The target is an HTH arsR-type domain-containing protein from Archaea, possibly a single domain of it.

Target sequence: MVQSIDELVKIGEALGNPVRVKILKMLCEKEWYVYELAKELGISRQLLYLHLKKLEKAGLVESELRLEPGDPRAKKYYKAKKFKIVITNETLKNLKEV

Starting minibinder sequence: GEGESVEEVKESLIAAGLAGFEASRQSPEAFGAFIKKFFAGDENASLENREDTMLELAEFLRDNGKISKADMEEFKANTRAYFAYLAANQ

In silico complex, binder last:
Amino acid sequence: MVQSIDELVKIGEALGNPVRVKILKMLCEKEWYVYELAKELGISRQLLYLHLKKLEKAGLVESELRLEPGDPRAKKYYKAKKFKIVITNETLKNLKEV
Amino acid sequence: GEGESVEEVKESLIAAGLAGFEASRQSPEAFGAFIKKFFAGDENASLENREDTMLELAEFLRDNGKISKADMEEFKANTRAYFAYLAANQ
């Protein structure tokens, strides 16, 4: 549950860009190796990484290192966190100032 | 490249961000060239989305200890000025 004004603002900022919403939608559908996600979106890995950090700071996505058979390098995968964001008059009245 | 680790992408982004900051201080022409290259492949980004992303790049540099708070605010101010100019000259 969103508990503070600062937390709600972080979520709002993260969702306030259509590219980040599309990224989040795709991460809700499956986990993605970051390189493949950038290719599917048609943006650079640098841009994707910047967007992913914004989503991660808002608590909406997380990363995991994985080893693939036959490849000794760990690959970073992203996935959507399990969340449910509910905003009502009542939850707003109960928000903390920080 | 295709074999880049996420850590290599992060370091590449830091380098790009520092170059972007320097370009923002140099001239509108230099900054415009940086922005065009930085957003290559993102053909549908609006001016507003590109501005938002550049402001986040400044914050990313600060969050990673690569620029001072004053430098971050300068980078943001230069970014806002540049995009205001573009919007006025569409």

All structures and outcomes here are computed predictions, not laboratory measurements.

With p.Glu4Arg, the first trial, the binder is predicted to bind the target much as before. Glu4, in a binder loop, forms a salt bridge with target Arg45, whereas arginine only grazes target Arg45 and Arg73. A new bridge from binder Glu59 to target Lys54 may offset the loss. The starting design remains the running best.

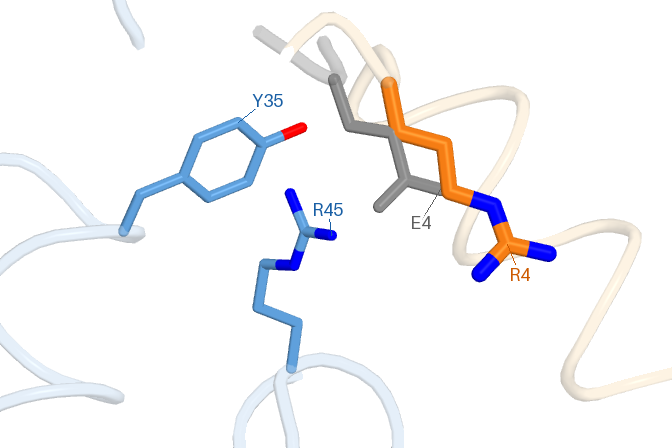
Mutation p.Glu4Arg, with the old side chain in gray, the new one in orange, and target Tyr35 and Arg45 in blue. Dashes in these pictures mark polar contacts in a single prediction; the description keeps to bonds found in a majority of the models.

If p.Leu13Ile goes ahead, the running best is expected to remain the better binder. In binder helix 1, both isomers lie against target Gln46, Tyr49 and Leu50. However, binder Val9, Lys10 and Ser12 each lose a contact, suggesting that the altered shape disturbs how this helix sits.

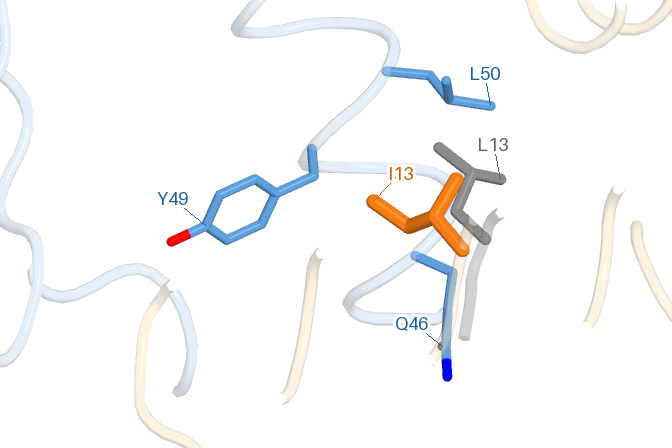
Mutation p.Leu13Ile beside target Gln46, Tyr49 and Leu50.

For p.Asp42Glu with p.Phe60Leu, the prediction is a probable wash. The longer acid in the binder loop keeps target Ile43 and Leu47, reaches Val19 and hydrogen-bonds to His51. In helix 3, leucine largely gives up the ring's packing against target Tyr49 and Leu50, and binder Asp52 and Asp63 lose their salt bridges. Gains and losses may cancel.

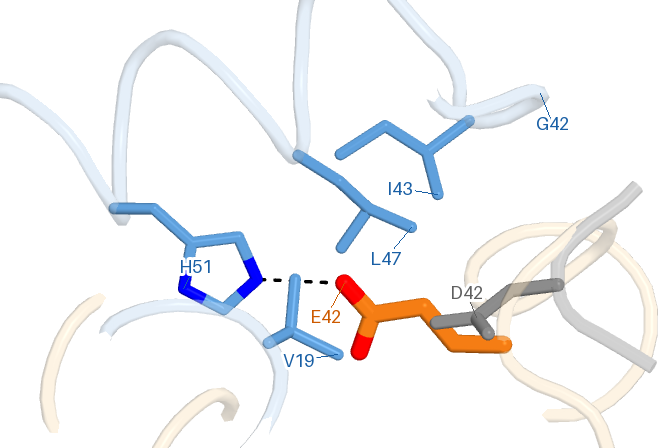
Mutation p.Asp42Glu with target Val19, Ile43, Leu47 and His51.

With p.Lys10Leu, modelled binding stays about the same. Binder Lys10, in helix 1, rests against target Tyr49, which leucine hardly reaches. Other contacts are exchanged: binder Glu8, for example, gains a salt bridge to target Arg73, while binder Asp52 loses one to target Arg20.

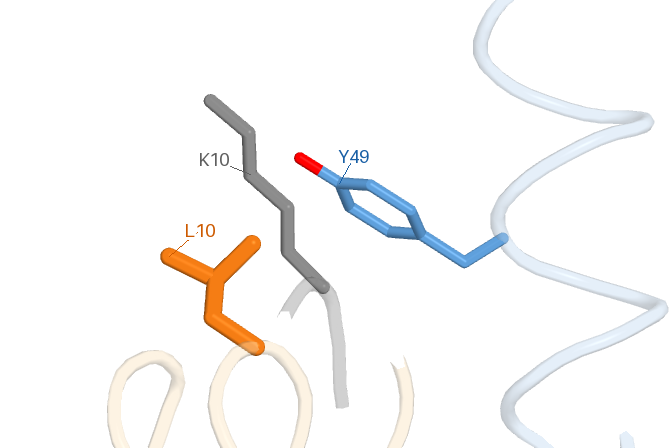
Mutation p.Lys10Leu next to target Tyr49.

If p.Lys10Val and p.Asn49Thr are made together, the running best is predicted to be matched. Valine preserves the packing against target Tyr49, so that contact appears not to need a charge. In binder helix 3, threonine trades packing on target Asn17 for glancing contact with Asn17, Pro18 and Val19.

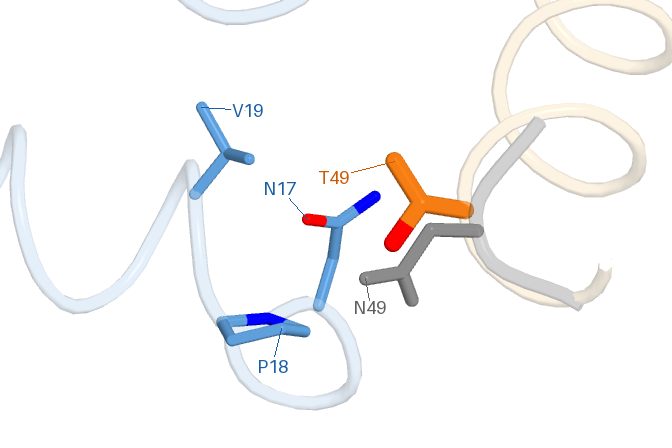
Mutation p.Asn49Thr near target Asn17, Pro18 and Val19.

For p.Asp63Tyr, the computed outcome is a probable impairment. Asp63, in binder helix 3, pairs with target Lys57, while the neutral tyrosine finds no lasting partner. Losing that charge pair is the likeliest cause.

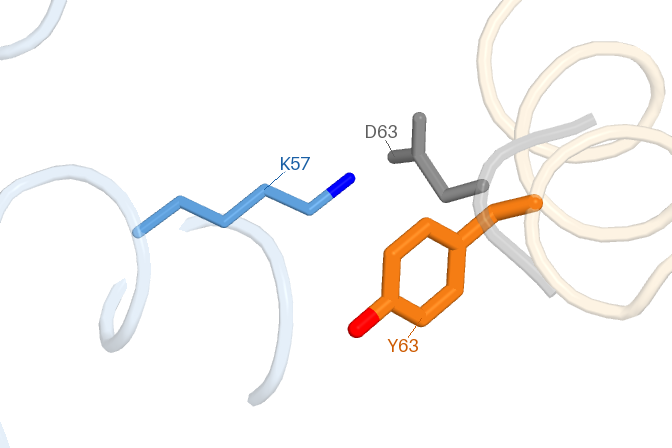
Mutation p.Asp63Tyr and target Lys57.

With p.Phe39Leu and p.Glu56Asp, the binder is predicted to bind more avidly. Leucine in helix 2 retains the hydrophobic contact with target Leu47. In helix 3, the shorter acid still meets target Leu50 and bridges to Lys54, and it adds a bridge to target Arg20, which binder Asp52 releases. Neither mutation is tested alone, so the credit cannot be assigned. Both enter the running best.

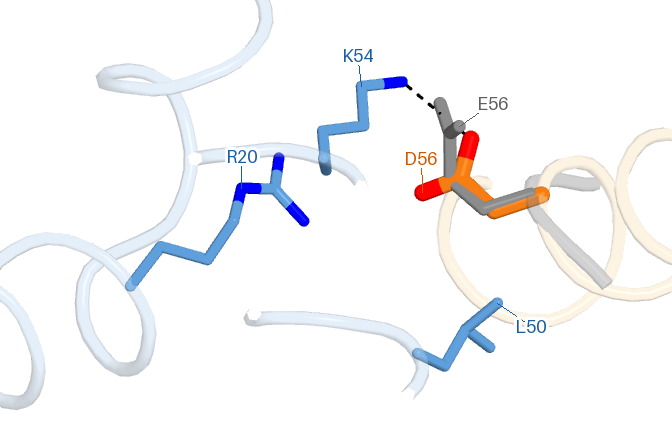
Mutation p.Glu56Asp among target Arg20, Leu50 and Lys54.

If p.Phe38Tyr goes ahead, the running best is expected to be the better binder by far. Phe38, in binder helix 2, nestles against target Leu47 and Leu50, but tyrosine only brushes target Gln46 and Leu50. A hydroxyl is probably costly to accommodate on this nonpolar patch, and new contacts near the binder's N-terminus do not compensate.

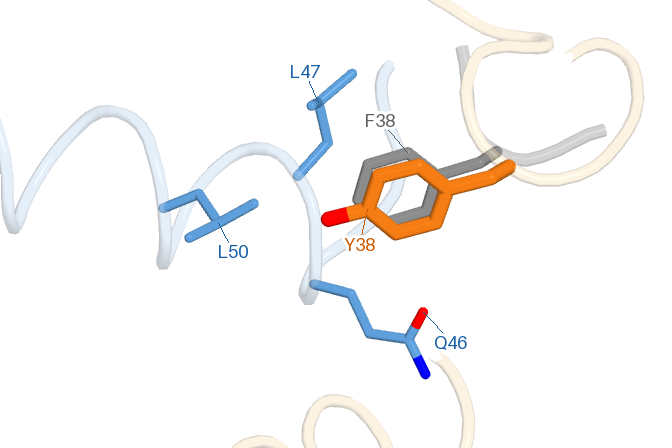
Mutation p.Phe38Tyr beside target Gln46, Leu47 and Leu50.

For p.Val9Thr with p.Gly41Asp, the prediction is little change. Threonine in helix 1 keeps valine's packing against target Arg45 and Tyr49 and hydrogen-bonds to Tyr35. The loop aspartate meets target Ile43 and hydrogen-bonds to the backbone of target Ser44. Binder Phe38 and Leu39, however, lose their packing against target Leu47, perhaps cancelling the polar gains.

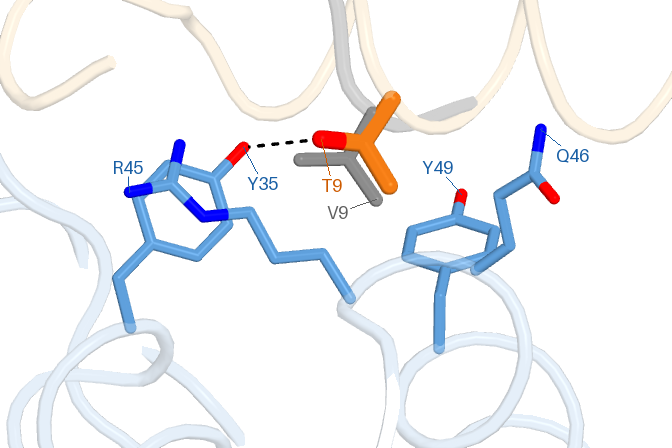
Mutation p.Val9Thr with target Tyr35, Arg45, Gln46 and Tyr49.

With p.Gly3Glu and p.Val9Ile, the binder is expected to hold the target much as before. The loop glutamate lies against target Tyr33 and hydrogen-bonds to it, while the larger isoleucine reaches target Val34 as well as Arg45 and Tyr49. The contacts do not explain why these additions bring no benefit.

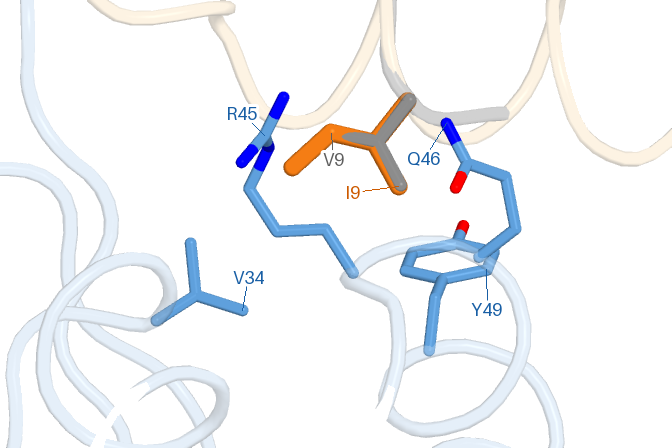
Mutation p.Val9Ile near target Val34, Arg45, Gln46 and Tyr49.

If p.Asp42Glu is made alone, the running best is predicted to be outperformed. In this background, binder Asp42 only skims target Val19 and Ile43. Glutamate packs against target Val19 and Leu47 and hydrogen-bonds to His51, presumably because its extra methylene supplies reach and nonpolar surface. The mutation is carried forward. Its benefit may earlier have been masked by p.Phe60Leu, although the background also differs.

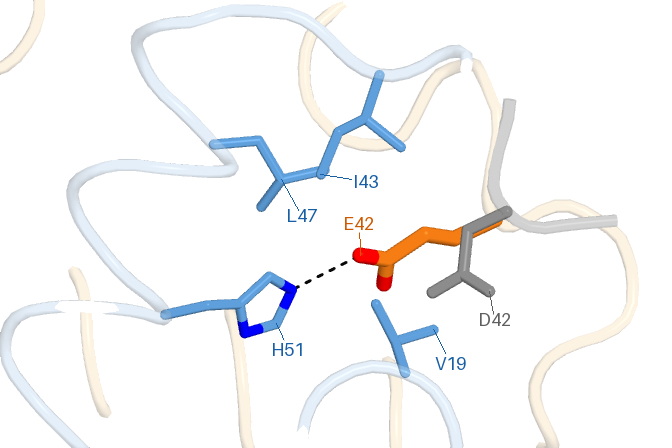
Mutation p.Asp42Glu beside target Val19, Ile43, Leu47 and His51.

For p.Gly3Glu with p.Ser12Glu, the computed result is a probable draw. Glu12, in binder helix 1, keeps serine's interactions with target Gln46 and adds a salt bridge to Arg45. Possibly offsetting this, binder Glu3 sits near the like charge of target Asp71, and binder Glu8 loses its bridge to target Arg73.

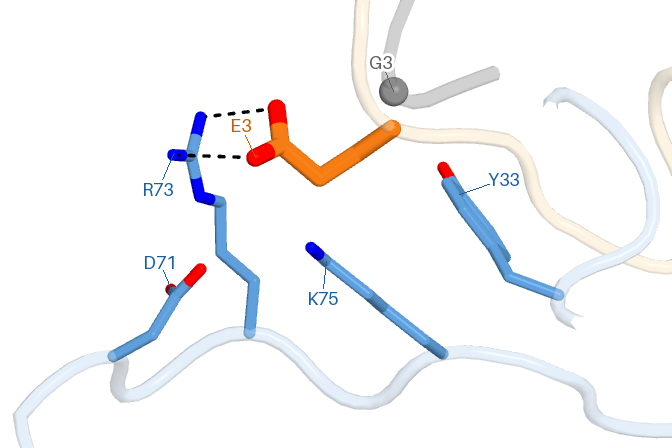
Mutation p.Gly3Glu with target Tyr33, Asp71, Arg73 and Lys75.

With p.Leu39Tyr, the binder is predicted to bind less avidly. Leucine's packing against target Leu47 dwindles to a marginal contact, the binder shifts, and its Phe38 also comes away from Leu47. A bulky ring with a polar tip seems poorly suited to this spot.

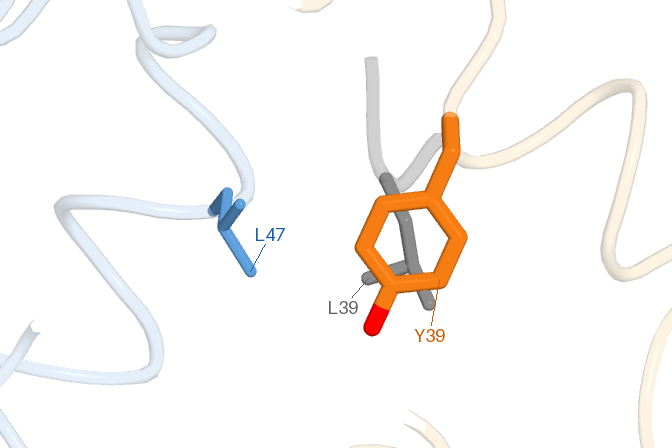
Mutation p.Leu39Tyr next to target Leu47.

If p.Leu57Lys goes ahead, the running best is expected to remain far the stronger binder. Leu57, in binder helix 3, sits against target Leu50. With lysine, the binder cannot be placed reliably, so the new contacts are unknown. A charge in this hydrophobic setting plausibly disrupts the interface or the binder's own fold.

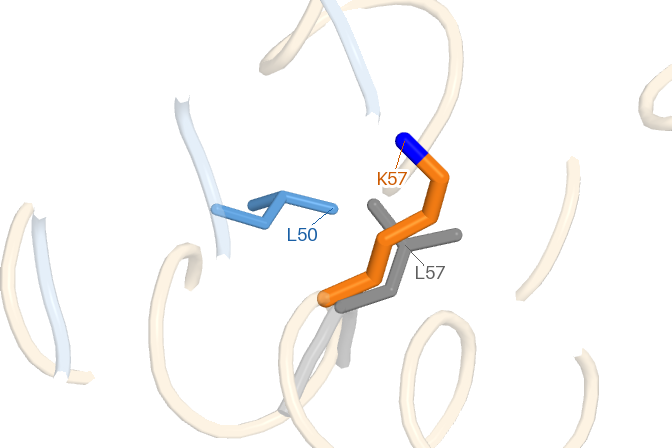
Mutation p.Leu57Lys and target Leu50.

For p.Leu13Thr with p.Glu42Ser, the prediction is a probable wash. Threonine keeps target Gln46 and Tyr49 but loses Leu50, and serine gives up both close packing and the hydrogen bond to target His51. Binder Phe38 gains contact with target Gln46, but the contacts do not readily explain why these losses are tolerated.

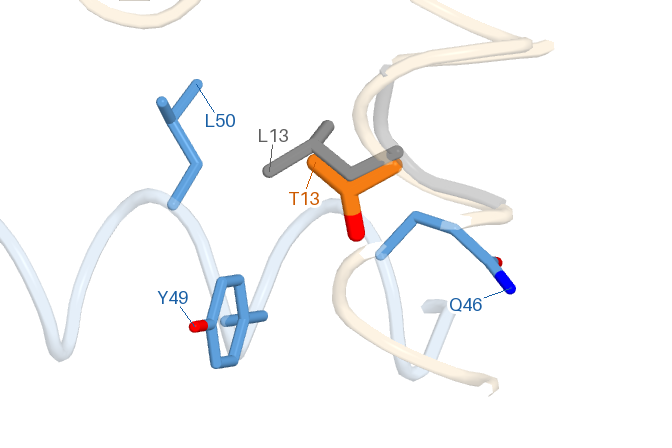
Mutation p.Leu13Thr beside target Gln46, Tyr49 and Leu50.

With p.Gly3Glu and p.Leu13Ile, modelled binding is much weaker. Binder Glu3 engages target Tyr33, Tyr35 and Arg73 and bridges to Lys75, though it lies near the acidic Asp71. Binder positions 13 and 56 both lose target Leu50, and binder Glu8 loses target Arg73. Isoleucine is the likelier culprit, being unfavorable alone, but this trial cannot separate the two.

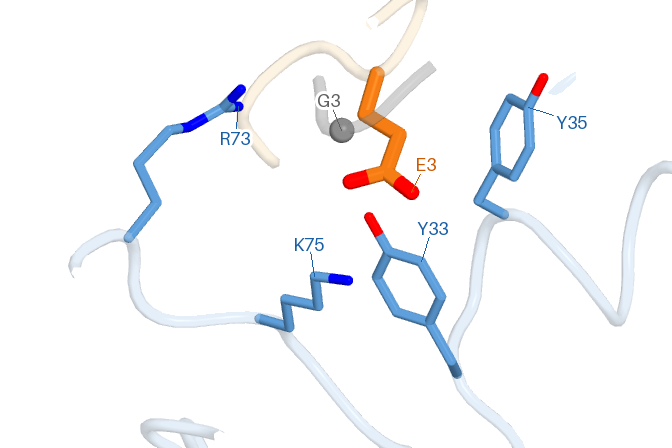
Mutation p.Gly3Glu among target Tyr33, Tyr35, Arg73 and Lys75.

If p.Asn49Ala is made, the running best is predicted to be surpassed. Where binder Asn49 leans on target Asn17, alanine makes a backbone hydrogen bond to it. Binder Asp52 and Thr53 also gain hydrogen bonds to Asn17, and Asp52 recovers its bridge to target Arg20. The smaller side chain may let helix 3 settle into this polar network. The mutation is kept.

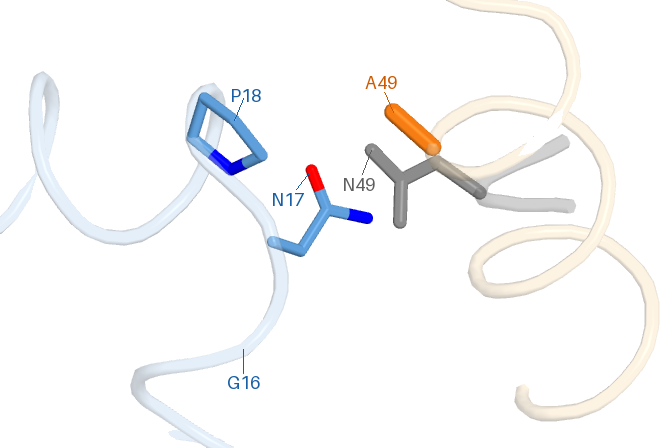
Mutation p.Asn49Ala near target Gly16, Asn17 and Pro18.

For p.Leu39Met, the computed outcome is a probable tie. Methionine touches target Leu47 more lightly than leucine does, yet a flexible, nonpolar chain appears acceptable here. Leucine stays in the running best.

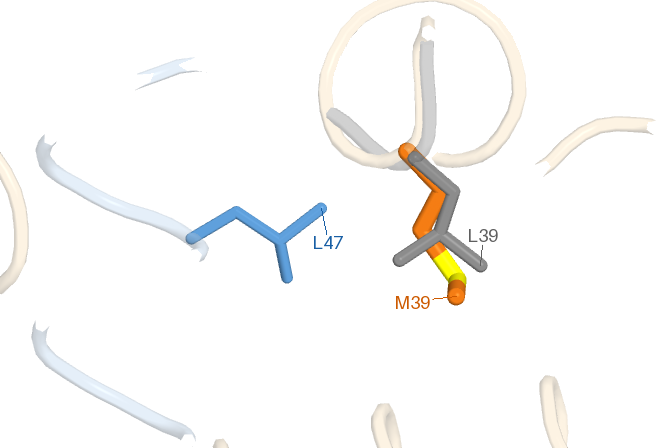
Mutation p.Leu39Met next to target Leu47.

With p.Leu13Tyr, the binder is predicted to bind far less avidly. Leucine fits among target Gln46, Tyr49 and Leu50, whereas the tyrosine variant yields no trustworthy arrangement of the complex. The ring is probably too large for the space.

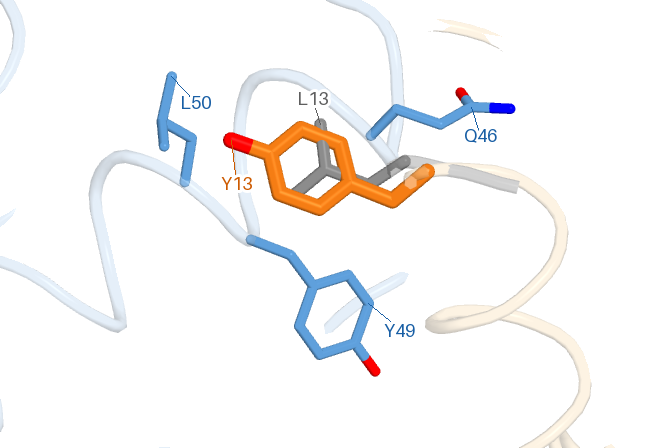
Mutation p.Leu13Tyr with target Gln46, Tyr49 and Leu50.

The best design in the series carries p.Phe39Leu, p.Asp42Glu, p.Asn49Ala and p.Glu56Asp. It ranks far above the start, and its interface is predicted with confidence.

Final sequence: GEGESVEEVKESLIAAGLAGFEASRQSPEAFGAFIKKFLAGEENASLEAREDTMLDLAEFLRDNGKISKADMEEFKANTRAYFAYLAANQ

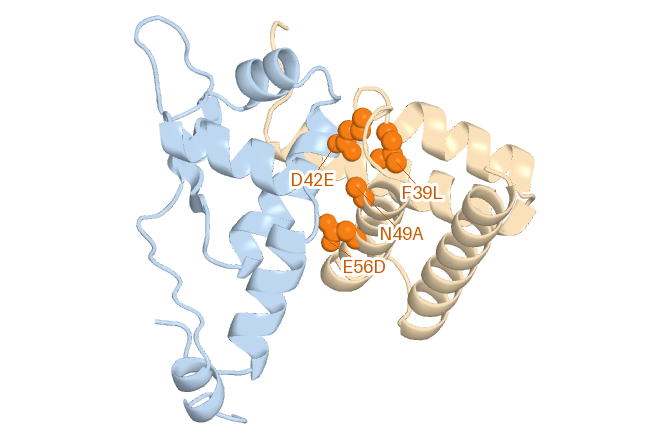
The whole final complex, with the target in pale blue, the binder in pale orange and the side chains that differ from the start as orange spheres.

The predictions favor a closely fitted hydrophobic center over target Leu47, Tyr49 and Leu50, supplied by binder Leu13, Phe38, Leu57 and Phe60, with leucine or methionine at position 39. Around it, they favor acids facing the target's basic residues: binder Asp52 toward target Arg20, binder Asp56 and Glu59 toward target Lys54, and binder Asp63 toward target Lys57. Glutamate is preferred over aspartate at binder position 42, where it reaches target His51, and alanine over asparagine at position 49, where helix 3 hydrogen-bonds to target Asn17.

Binder positions 4, 9, 10 and 12 tolerate the substitutions tried, and extra contacts near the N-terminus bring no evident gain. The changes to avoid are tyrosine at binder positions 13, 38, 39 or 63, isoleucine at 13, and lysine at 57.